# Substitutions in a minibinder against a SUKH-4 immunity protein

The target, the SUKH-4 immunity protein of a toxin-antitoxin system: MSETELLALLRELDDPERLEQPRHYDPAATRLAFGGLVRRLEADFGAPCDFERDTQDSSEYGRVHVPAEATIRGTRIVICVSKFGSLAEVCADNPGAYLGTDEACAEGVLDPADLATVERALAELGYVSVPEELLETDYEGPSDLGFFAARPTWWTRFFGFM

The starting binder, a 69-residue minibinder: SDEARERVARIVFAAGARMEAGPARGEKLADIYREVRDEHAEDLTPDEQALLERLLSEVIHEVRRRARR

A model of the two together, with the target as the first chain:
Amino acid sequence: MSETELLALLRELDDPERLEQPRHYDPAATRLAFGGLVRRLEADFGAPCDFERDTQDSSEYGRVHVPAEATIRGTRIVICVSKFGSLAEVCADNPGAYLGTDEACAEGVLDPADLATVERALAELGYVSVPEELLETDYEGPSDLGFFAARPTWWTRFFGFM
Amino acid sequence: SDEARERVARIVFAAGARMEAGPARGEKLADIYREVRDEHAEDLTPDEQALLERLLSEVIHEVRRRARR
Repeated sequence: MSETELLALLRELDDPERLEQPRHYDPAATRLAFGGLVRRLEADFGAPCDFERDTQDSSEYGRVHVPAEATIRGTRIVICVSKFGSLAEVCADNPGAYLGTDEACAEGVLDPADLATVERALAELGYVSVPEELLETDYEGPSDLGFFAARPTWWTRFFGFM
Repeated sequence: SDEARERVARIVFAAGARMEAGPARGEKLADIYREVRDEHAEDLTPDEQALLERLLSEVIHEVRRRARR
């Protein structure tokens, strides 16, 4: 999906009346899909993956942790999942530690093969992976986020505390 | 509890100050994050650790936003 198509999707998902979860949020379906992602990553990396889910006061649903000892470069991989639109973000070590997977790969902390494994799992399970570089752009949508963050970004909108 | 949230908040505030100042001294945000996480790993419950990591993500994103301006 191109950057233009991803931005259009983010704008489509952006409902100013529904900051923390989408209008027809289905928690059972979301939990089931997330469990499938955890199991898929455990199979792909051959290791148990810790996770957090049902995050309160946030547009983020949860996170899956691929443990450092299971990755080629010895750095854990964190996959953040939004409550909105099956959006996901792939992060080396910790969300925000690197400006996207391009930086993480260039610095040698994320192996491109491990990234490809995660991205394939996300795509096959129906998640939409959004690059951190896009998420770090200024939020220009109609939702009122000023109470929660100065100078909000698309990350603030779909993965931040509310 | 209120005590747990206050303890985590103090850790996050100190980390944020270090993250703001560190790049001028050649420190990478990822290294600062990792050091803060590891320094407190044995002293926090799993729930406190999850809160710490979520708040550090917010602080890192805030620091990056200010650096762009």

The binder's third helix lies along target R63, P95, G96, W155 and F161, reaching an acidic patch at E132, E136 and D138. Its second helix meets the target loop from D93 to Y98. All structures and effects described here come from computer prediction, not experiment.

Each mutant is made from and compared with the reference, the best design so far, which at first is the starting binder.

## K28E, R34K and H61Y

Binder K28 and R34 form salt bridges with target E107 and D93, while H61 packs against target P95 and W155 and hydrogen-bonds to E132, E136 and W155. Are K28E, R34K and H61Y likely to harm binding?

Yes, they are predicted to be harmful, and no reliable pose emerges. Charge reversal opposite E107 or a bulkier ring at 61 could be responsible, but the substitutions cannot be separated.

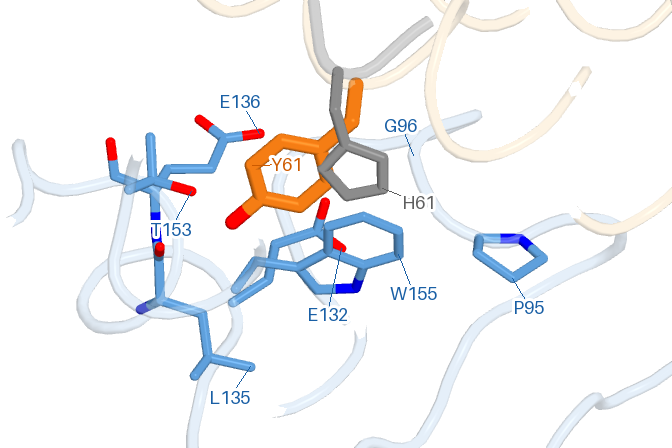
H61Y near target P95, E132, E136 and W155, with the old side chain gray, the new one orange and target residues blue. Here and below, any dashes link polar atoms that lie close in one sampled model; the text follows the consensus of the predictions, so the two can differ.

## E58V

Binder E58 rests against target W155 and F161 and hydrogen-bonds to the F161 backbone. How does E58V affect recognition of the target?

Predicted recognition improves, and this mutant becomes the reference. V58 keeps the W155 contact, while binder L55 gains target M162 and R54 leaves F161. Valine probably suits this aromatic surface because burying it avoids the cost of stripping water from a charge.

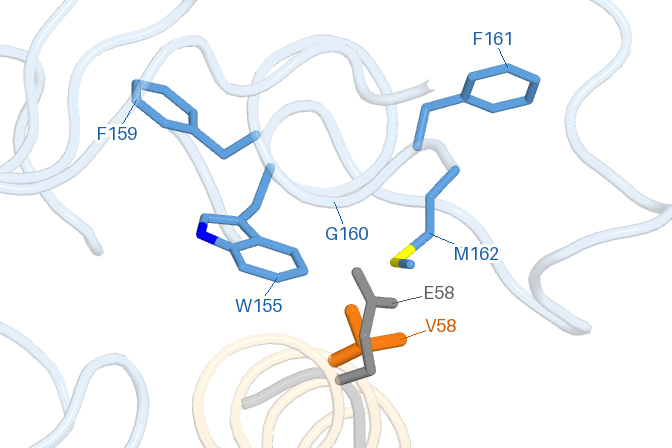
E58V beside target W155, F161 and M162.

## Y33K and R54K

Binder Y33 lies against target N94, and R54 against target T55. Would Y33K with R54K disrupt binding?

Yes, predicted binding is severely disrupted, with no dependable pose. Y33K adds a charge near target R63 and R76, while R54K keeps its charge but loses arginine's flat guanidinium group. Either might matter.

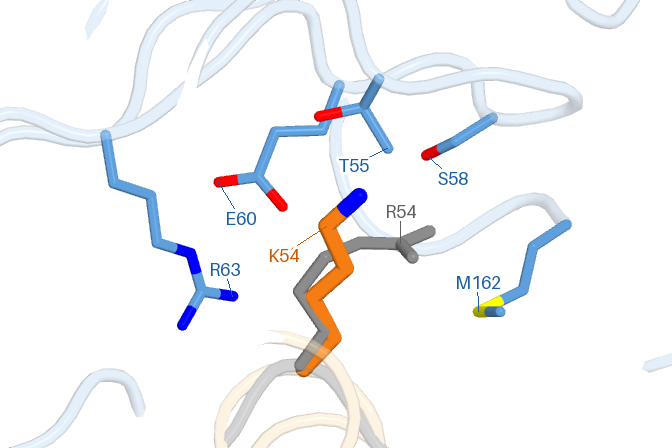
R54K laid onto the reference's pose, near target T55, E60 and R63.

## R54T and E62R

Binder R54 touches target T55, and E62 grazes target A150. Is R54T with E62R a gain-of-affinity pair?

No, it sharply reduces predicted affinity. T54 packs against target F161, R62 finds no steady partner, and binder L55 loses M162, although H61 gains packing on E136. Shortening residue 54 may unsettle this edge of the interface, but the charge reversal at 62 could also contribute.

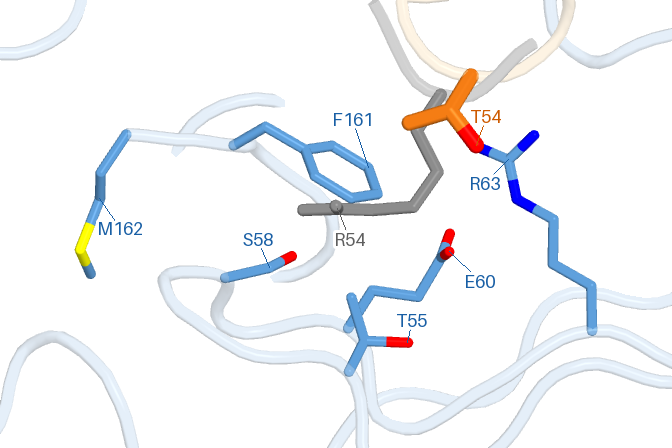
R54T among target T55, E60, F161 and M162.

## R34M, E62A and R69M

Binder R34 pairs with target D93, E62 skims A150, and R69 lies against the like-charged R151. Do R34M, E62A and R69M weaken the interaction?

Yes, the modelled interaction is much weaker. M34 only brushes D93, A62 brushes F148, and M69 stays on R151. Binder K28, R37 and H61 also lose polar bonds to target E107, N94 and E136, respectively. The missing D93 salt bridge is a plausible cause, though it is not tested alone.

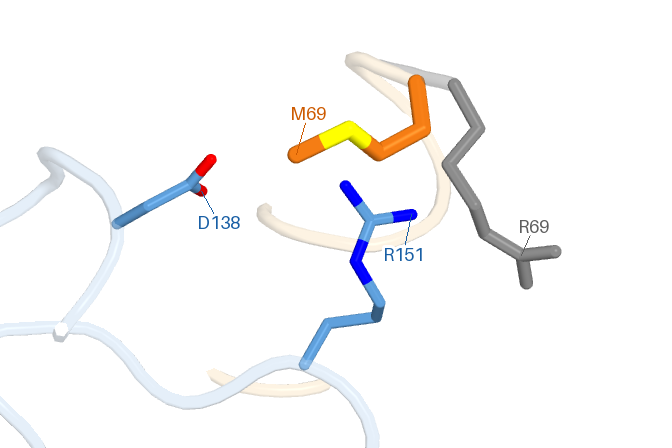
R69M near target D138 and R151.

## S57K

Binder S57 hydrogen-bonds to target R63 and nestles against P95 and W155. In which direction does S57K move binding?

Steeply downward, according to the prediction, and the binder has no trustworthy pose. This single substitution suggests that the spot is too tight for lysine, which would also bring a positive charge close to R63.

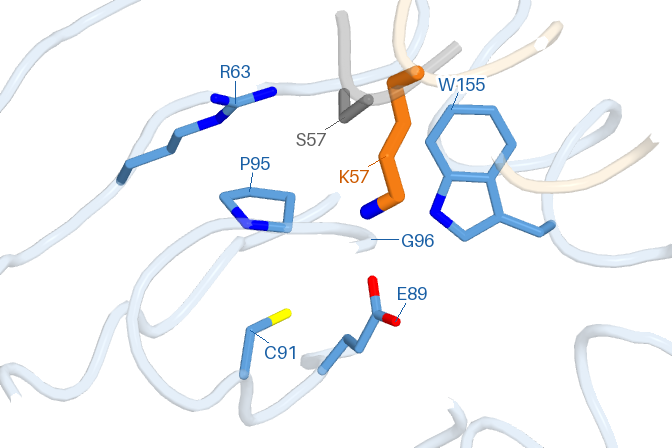
S57K among target R63, P95, G96 and W155.

## H61T and R69W

Binder H61 hydrogen-bonds to target E132 and E136 and packs against W155, while R69 rests on target R151. Are H61T and R69W likely to be harmful?

Yes, the predicted harm is large, and no convincing pose remains. Both mutants that replace H61 lose their pose, hinting that histidine's compact ring and hydrogen bonds are hard to imitate. Both also carry other substitutions, here a bulky tryptophan.

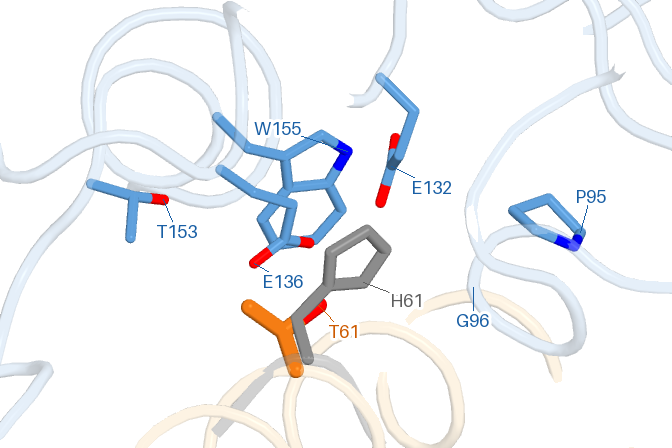
H61T laid onto the reference's pose, near target E132, E136 and W155.

## Y33F, L55M and R68A

Binder Y33 contacts target N94, L55 contacts M162, and R68 forms a salt bridge with E136. What do Y33F, L55M and R68A do to recognition?

Computed recognition improves, and all three pass into the new reference. F33 stays on N94, while M55 and A68 only graze M162 and R151. Binder S57 and R65 gain hydrogen bonds to the backbones of target P95 and E136, and V58 reaches M162. The third helix may settle more favorably, but no single substitution can take the credit.

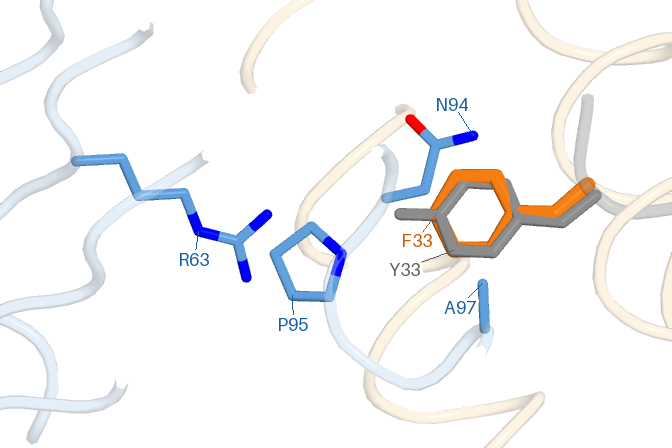
Y33F beside target R63, N94, P95 and A97.

## E27Q and R69Q

Binder E27 has no steady target partner, and R69 sits against target R151. Would E27Q with R69Q disrupt binding?

No, predicted binding looks undisturbed, and the reference stays. Q27 remains free, Q69 still packs against R151, and binder V58 loses M162. Relieving the like-charge pairing brings no evident benefit, perhaps because water screens it at the chain's end.

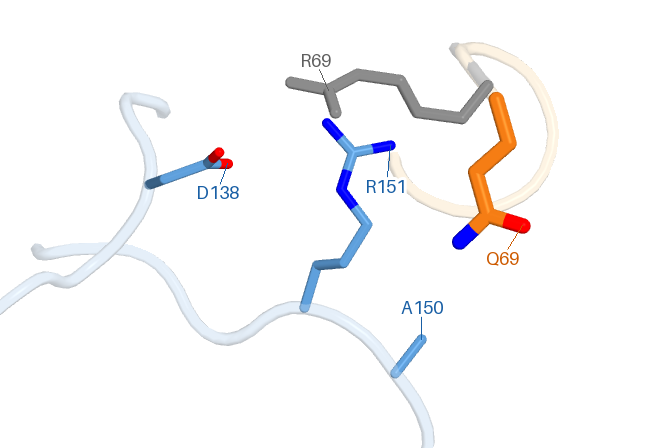
R69Q near target D138, A150 and R151.

## A30K and I60L

Binder A30 fits against target A97 and Y98, and I60 against G96. Do A30K and I60L bring a gain in affinity?

No, predicted affinity falls steeply, and the pose becomes uncertain. Both positions face the same target loop, which may leave no room for a long lysine or for leucine's different branching.

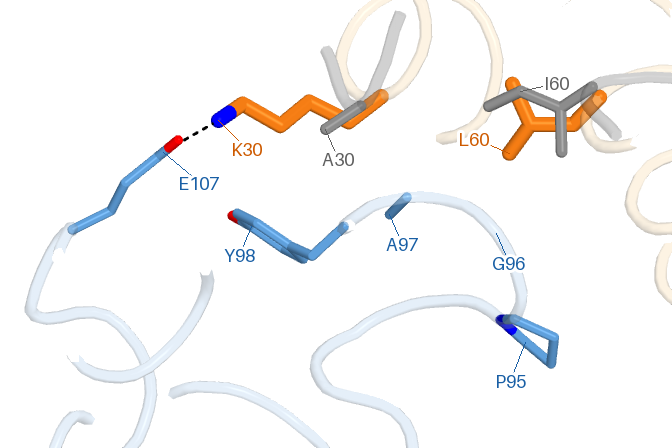
A30K and I60L near target G96, A97 and Y98.

## L29F, L44V and R69Q

Binder L29 and L44 make no lasting target contact, while R69 leans on target R151. Do L29F, L44V and R69Q weaken the interaction?

No, the modelled interaction is essentially unaffected, and the reference is kept. F29 brushes target A97, Q69 brushes R151, and V44 touches nothing on the target. Binder A30 loses A97 and R65 its backbone bond to E136, so these contacts appear dispensable here.

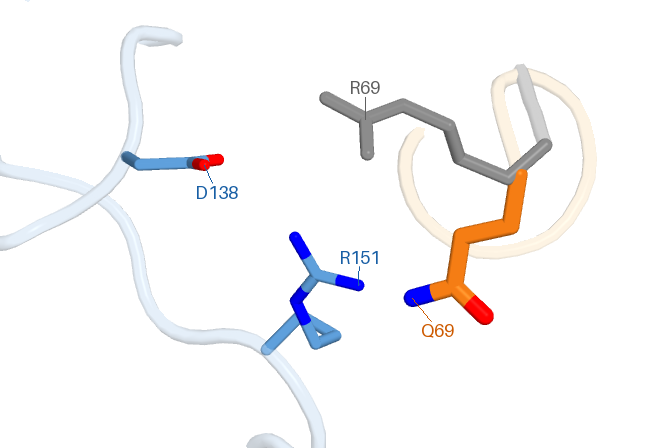
R69Q beside target D138 and R151.

## F33S and M55L

Binder F33 packs against target N94, and M55 just reaches M162. Which way does binding move with F33S and M55L?

Upward: predicted binding improves, making this mutant the reference. S33 still touches N94, the restored L55 packs against M162, and binder R64 gains a salt bridge with target E132. Binder A30, S57 and V58 give up contacts with A97, the P95 backbone and M162, respectively. A small residue at 33 may let the binder seat differently, though this pair alone cannot establish that.

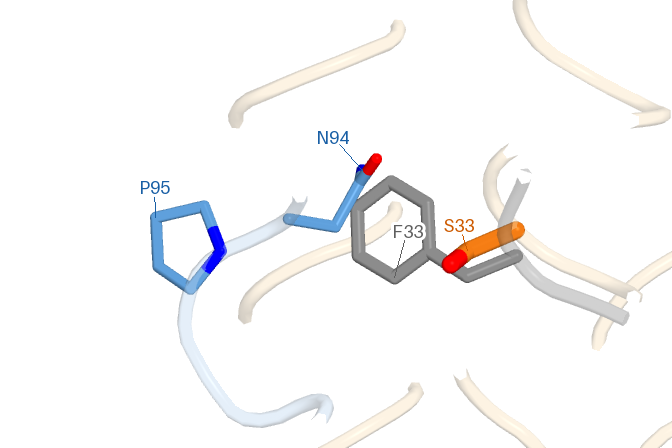
F33S next to target N94 and P95.

## A9E, V12A and R69Q

Binder A9 and V12, in the first helix, have no steady target contacts, and R69 touches target R151. Are A9E, V12A and R69Q likely to be harmful?

No, they are predicted to be neutral and are not carried forward. Q69 keeps the R151 contact, and E9 and A12 stay off the target, which probably explains the tolerance.

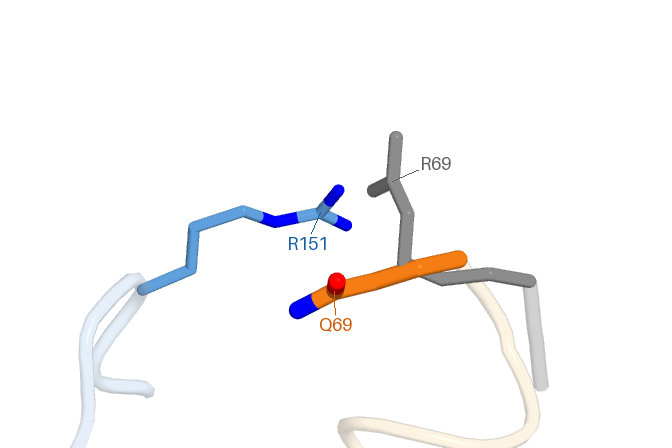
R69Q alongside target R151.

## A17I, S33F and R66E

Binder S33 touches target N94, whereas A17 and R66 have no regular partner there. How do A17I, S33F and R66E affect recognition?

Predicted recognition suffers. F33 packs against N94, and binder A30 and S57 regain target A97 and the P95 backbone, while I17 and E66 make no steady contact. The contacts do not explain the decline, although the ring's return at 33 is a candidate.

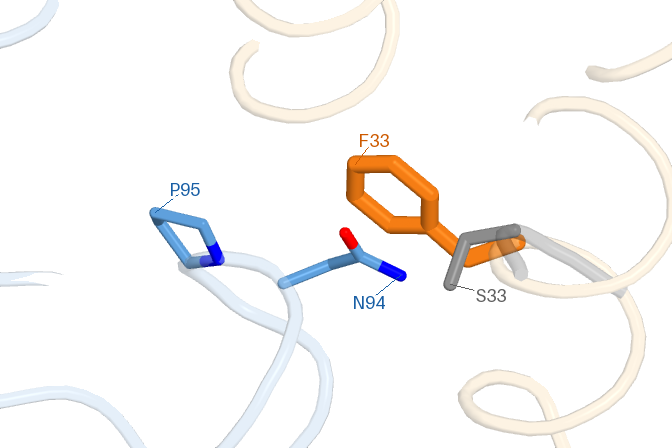
S33F beside target N94 and P95.

## F13A, L29F and S33F

Binder F13 and L29 lack steady target contacts, and S33 meets target N94. Would F13A, L29F and S33F disrupt binding?

Yes, computed binding is poorer. F33 touches N94, while A13 and F29 stay clear. Binder S57 and R64 gain backbone bonds to target P95 and A97, but R64 loses its E132 salt bridge. L29F was tolerated earlier, so suspicion falls on S33F or on F13A, which could loosen the binder's own fold.

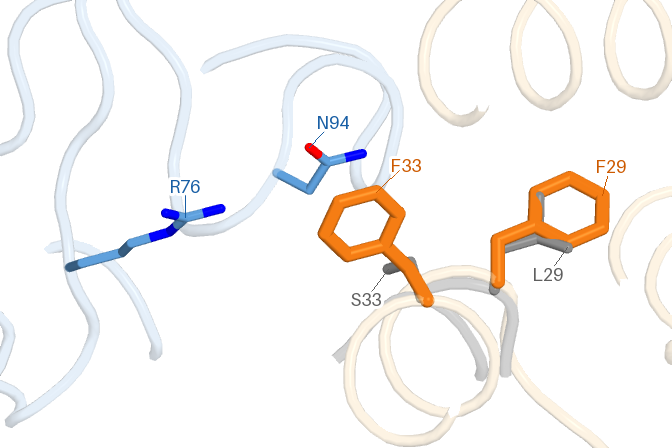
S33F and L29F, with target R76 and N94.

## E53F

Binder E53 forms a salt bridge with target R76 and a backbone hydrogen bond with R63. Is E53F a gain-of-affinity substitution?

No, it greatly reduces predicted affinity. F53 packs widely against target R63, H65, R76, V78, N94 and P95, and binder H61 adds contacts with G96 and W155, but binder R37 stops packing against R76. Extra packing apparently cannot replace a negative charge among these arginines.

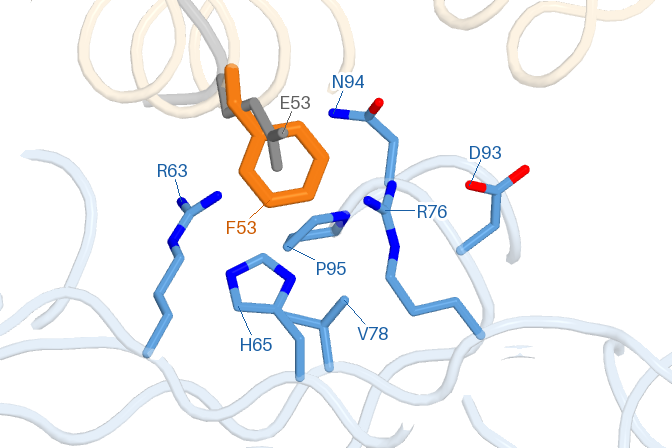
E53F among target R63, H65, R76, V78, N94 and P95.

## A4S, S33F and R69Q

Binder A4 makes no steady target contact, S33 touches target N94, and R69 touches R151. Do A4S, S33F and R69Q weaken the interaction?

Yes, the predicted interaction weakens. F33 sits on N94, Q69 grazes R151, and S4 stays free. Backbone bonds to target P95 and A97 return, but binder R64 again loses E132, and R37 its packing on R76. With position 4 off the interface and R69Q tolerated elsewhere, S33F is the likeliest cause.

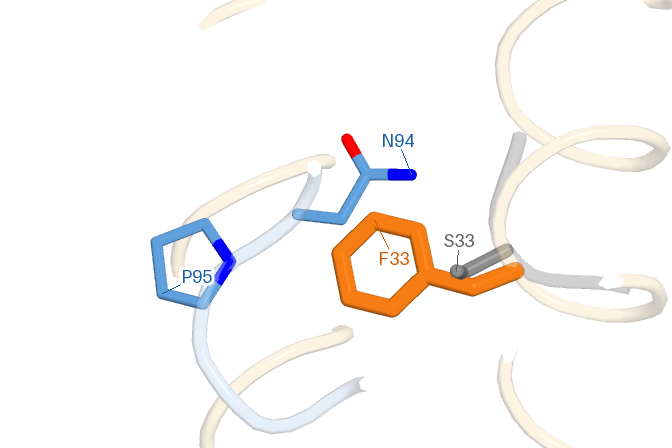
S33F against target N94 and P95.

## V12A and R69Q

Binder V12 has no lasting target partner, and R69 rests against target R151. In which direction do V12A and R69Q shift binding?

Neither way in the prediction, so the reference stands. A12 and Q69 make no steady target contact, and binder R37 loses its packing on R76. The terminal contact with R151 seems to contribute little.

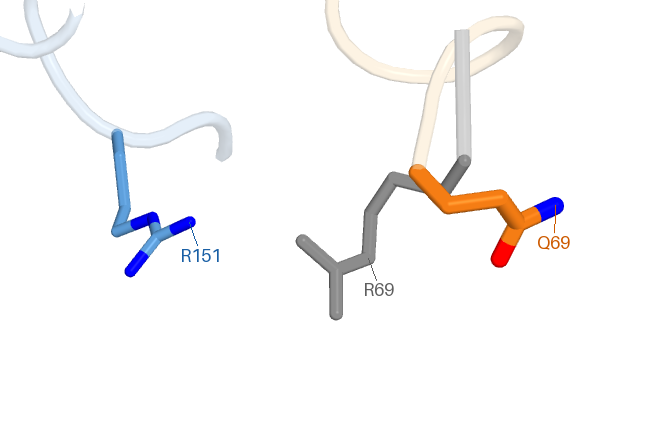
R69Q with target R151.

## L55M and R69Q

Binder L55 packs against target M162, and R69 against R151. Are L55M and R69Q likely to harm binding?

No, their predicted effect is neutral, and the reference is retained. M55 only skims M162, while Q69 lies on R151. Leucine and methionine seem interchangeable here, which points to F33S as the source of the earlier gain from F33S with M55L.

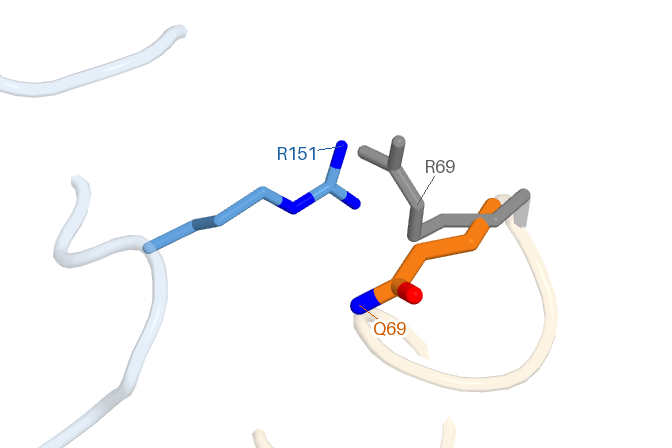
R69Q near target R151.

## The best design and what the target favors

The best design is the mutant made with F33S and M55L, which differs from the start by Y33S, E58V and R68A. Its modelled interface is confident, and its predicted binding is far better than the starting binder's.

Its sequence: SDEARERVARIVFAAGARMEAGPARGEKLADISREVRDEHAEDLTPDEQALLERLLSVVIHEVRRRAAR

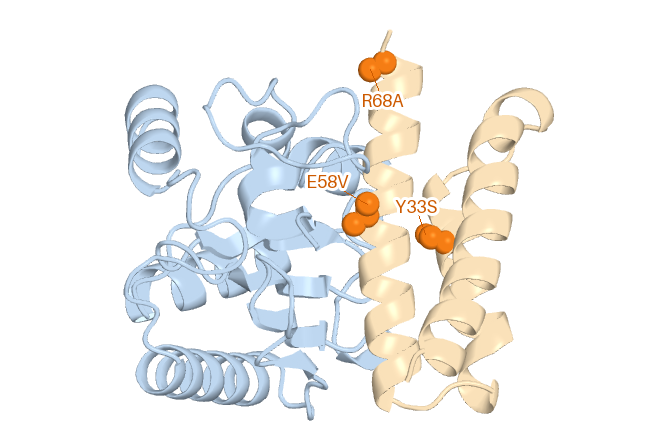
The final complex, with the target pale blue, the binder pale orange and side chains that differ from the start as orange spheres.

The predictions favor a third helix that matches the target's changing chemistry. Single substitutions give the clearest evidence: an acid at binder 53 for target R76, a small serine at 57 between R63 and W155, and a nonpolar valine at 58 against W155. Further along, binder H61, R64 and R65 engage the acidic patch of E132, E136 and D138, while R68's salt bridge appears unnecessary.

On the second helix, the predictions favor serine at 33 against target N94, and the best design keeps R34 and R37 paired with D93. Binder A30, R54 and I60 are also worth retaining, although they, like R34 and H61, were replaced only in combinations. Position 55 accepts leucine or methionine, and 69 accepts glutamine.

The predictions argue against lysine at 57, phenylalanine at 53 or 33, and trading a matched charge for more contact area.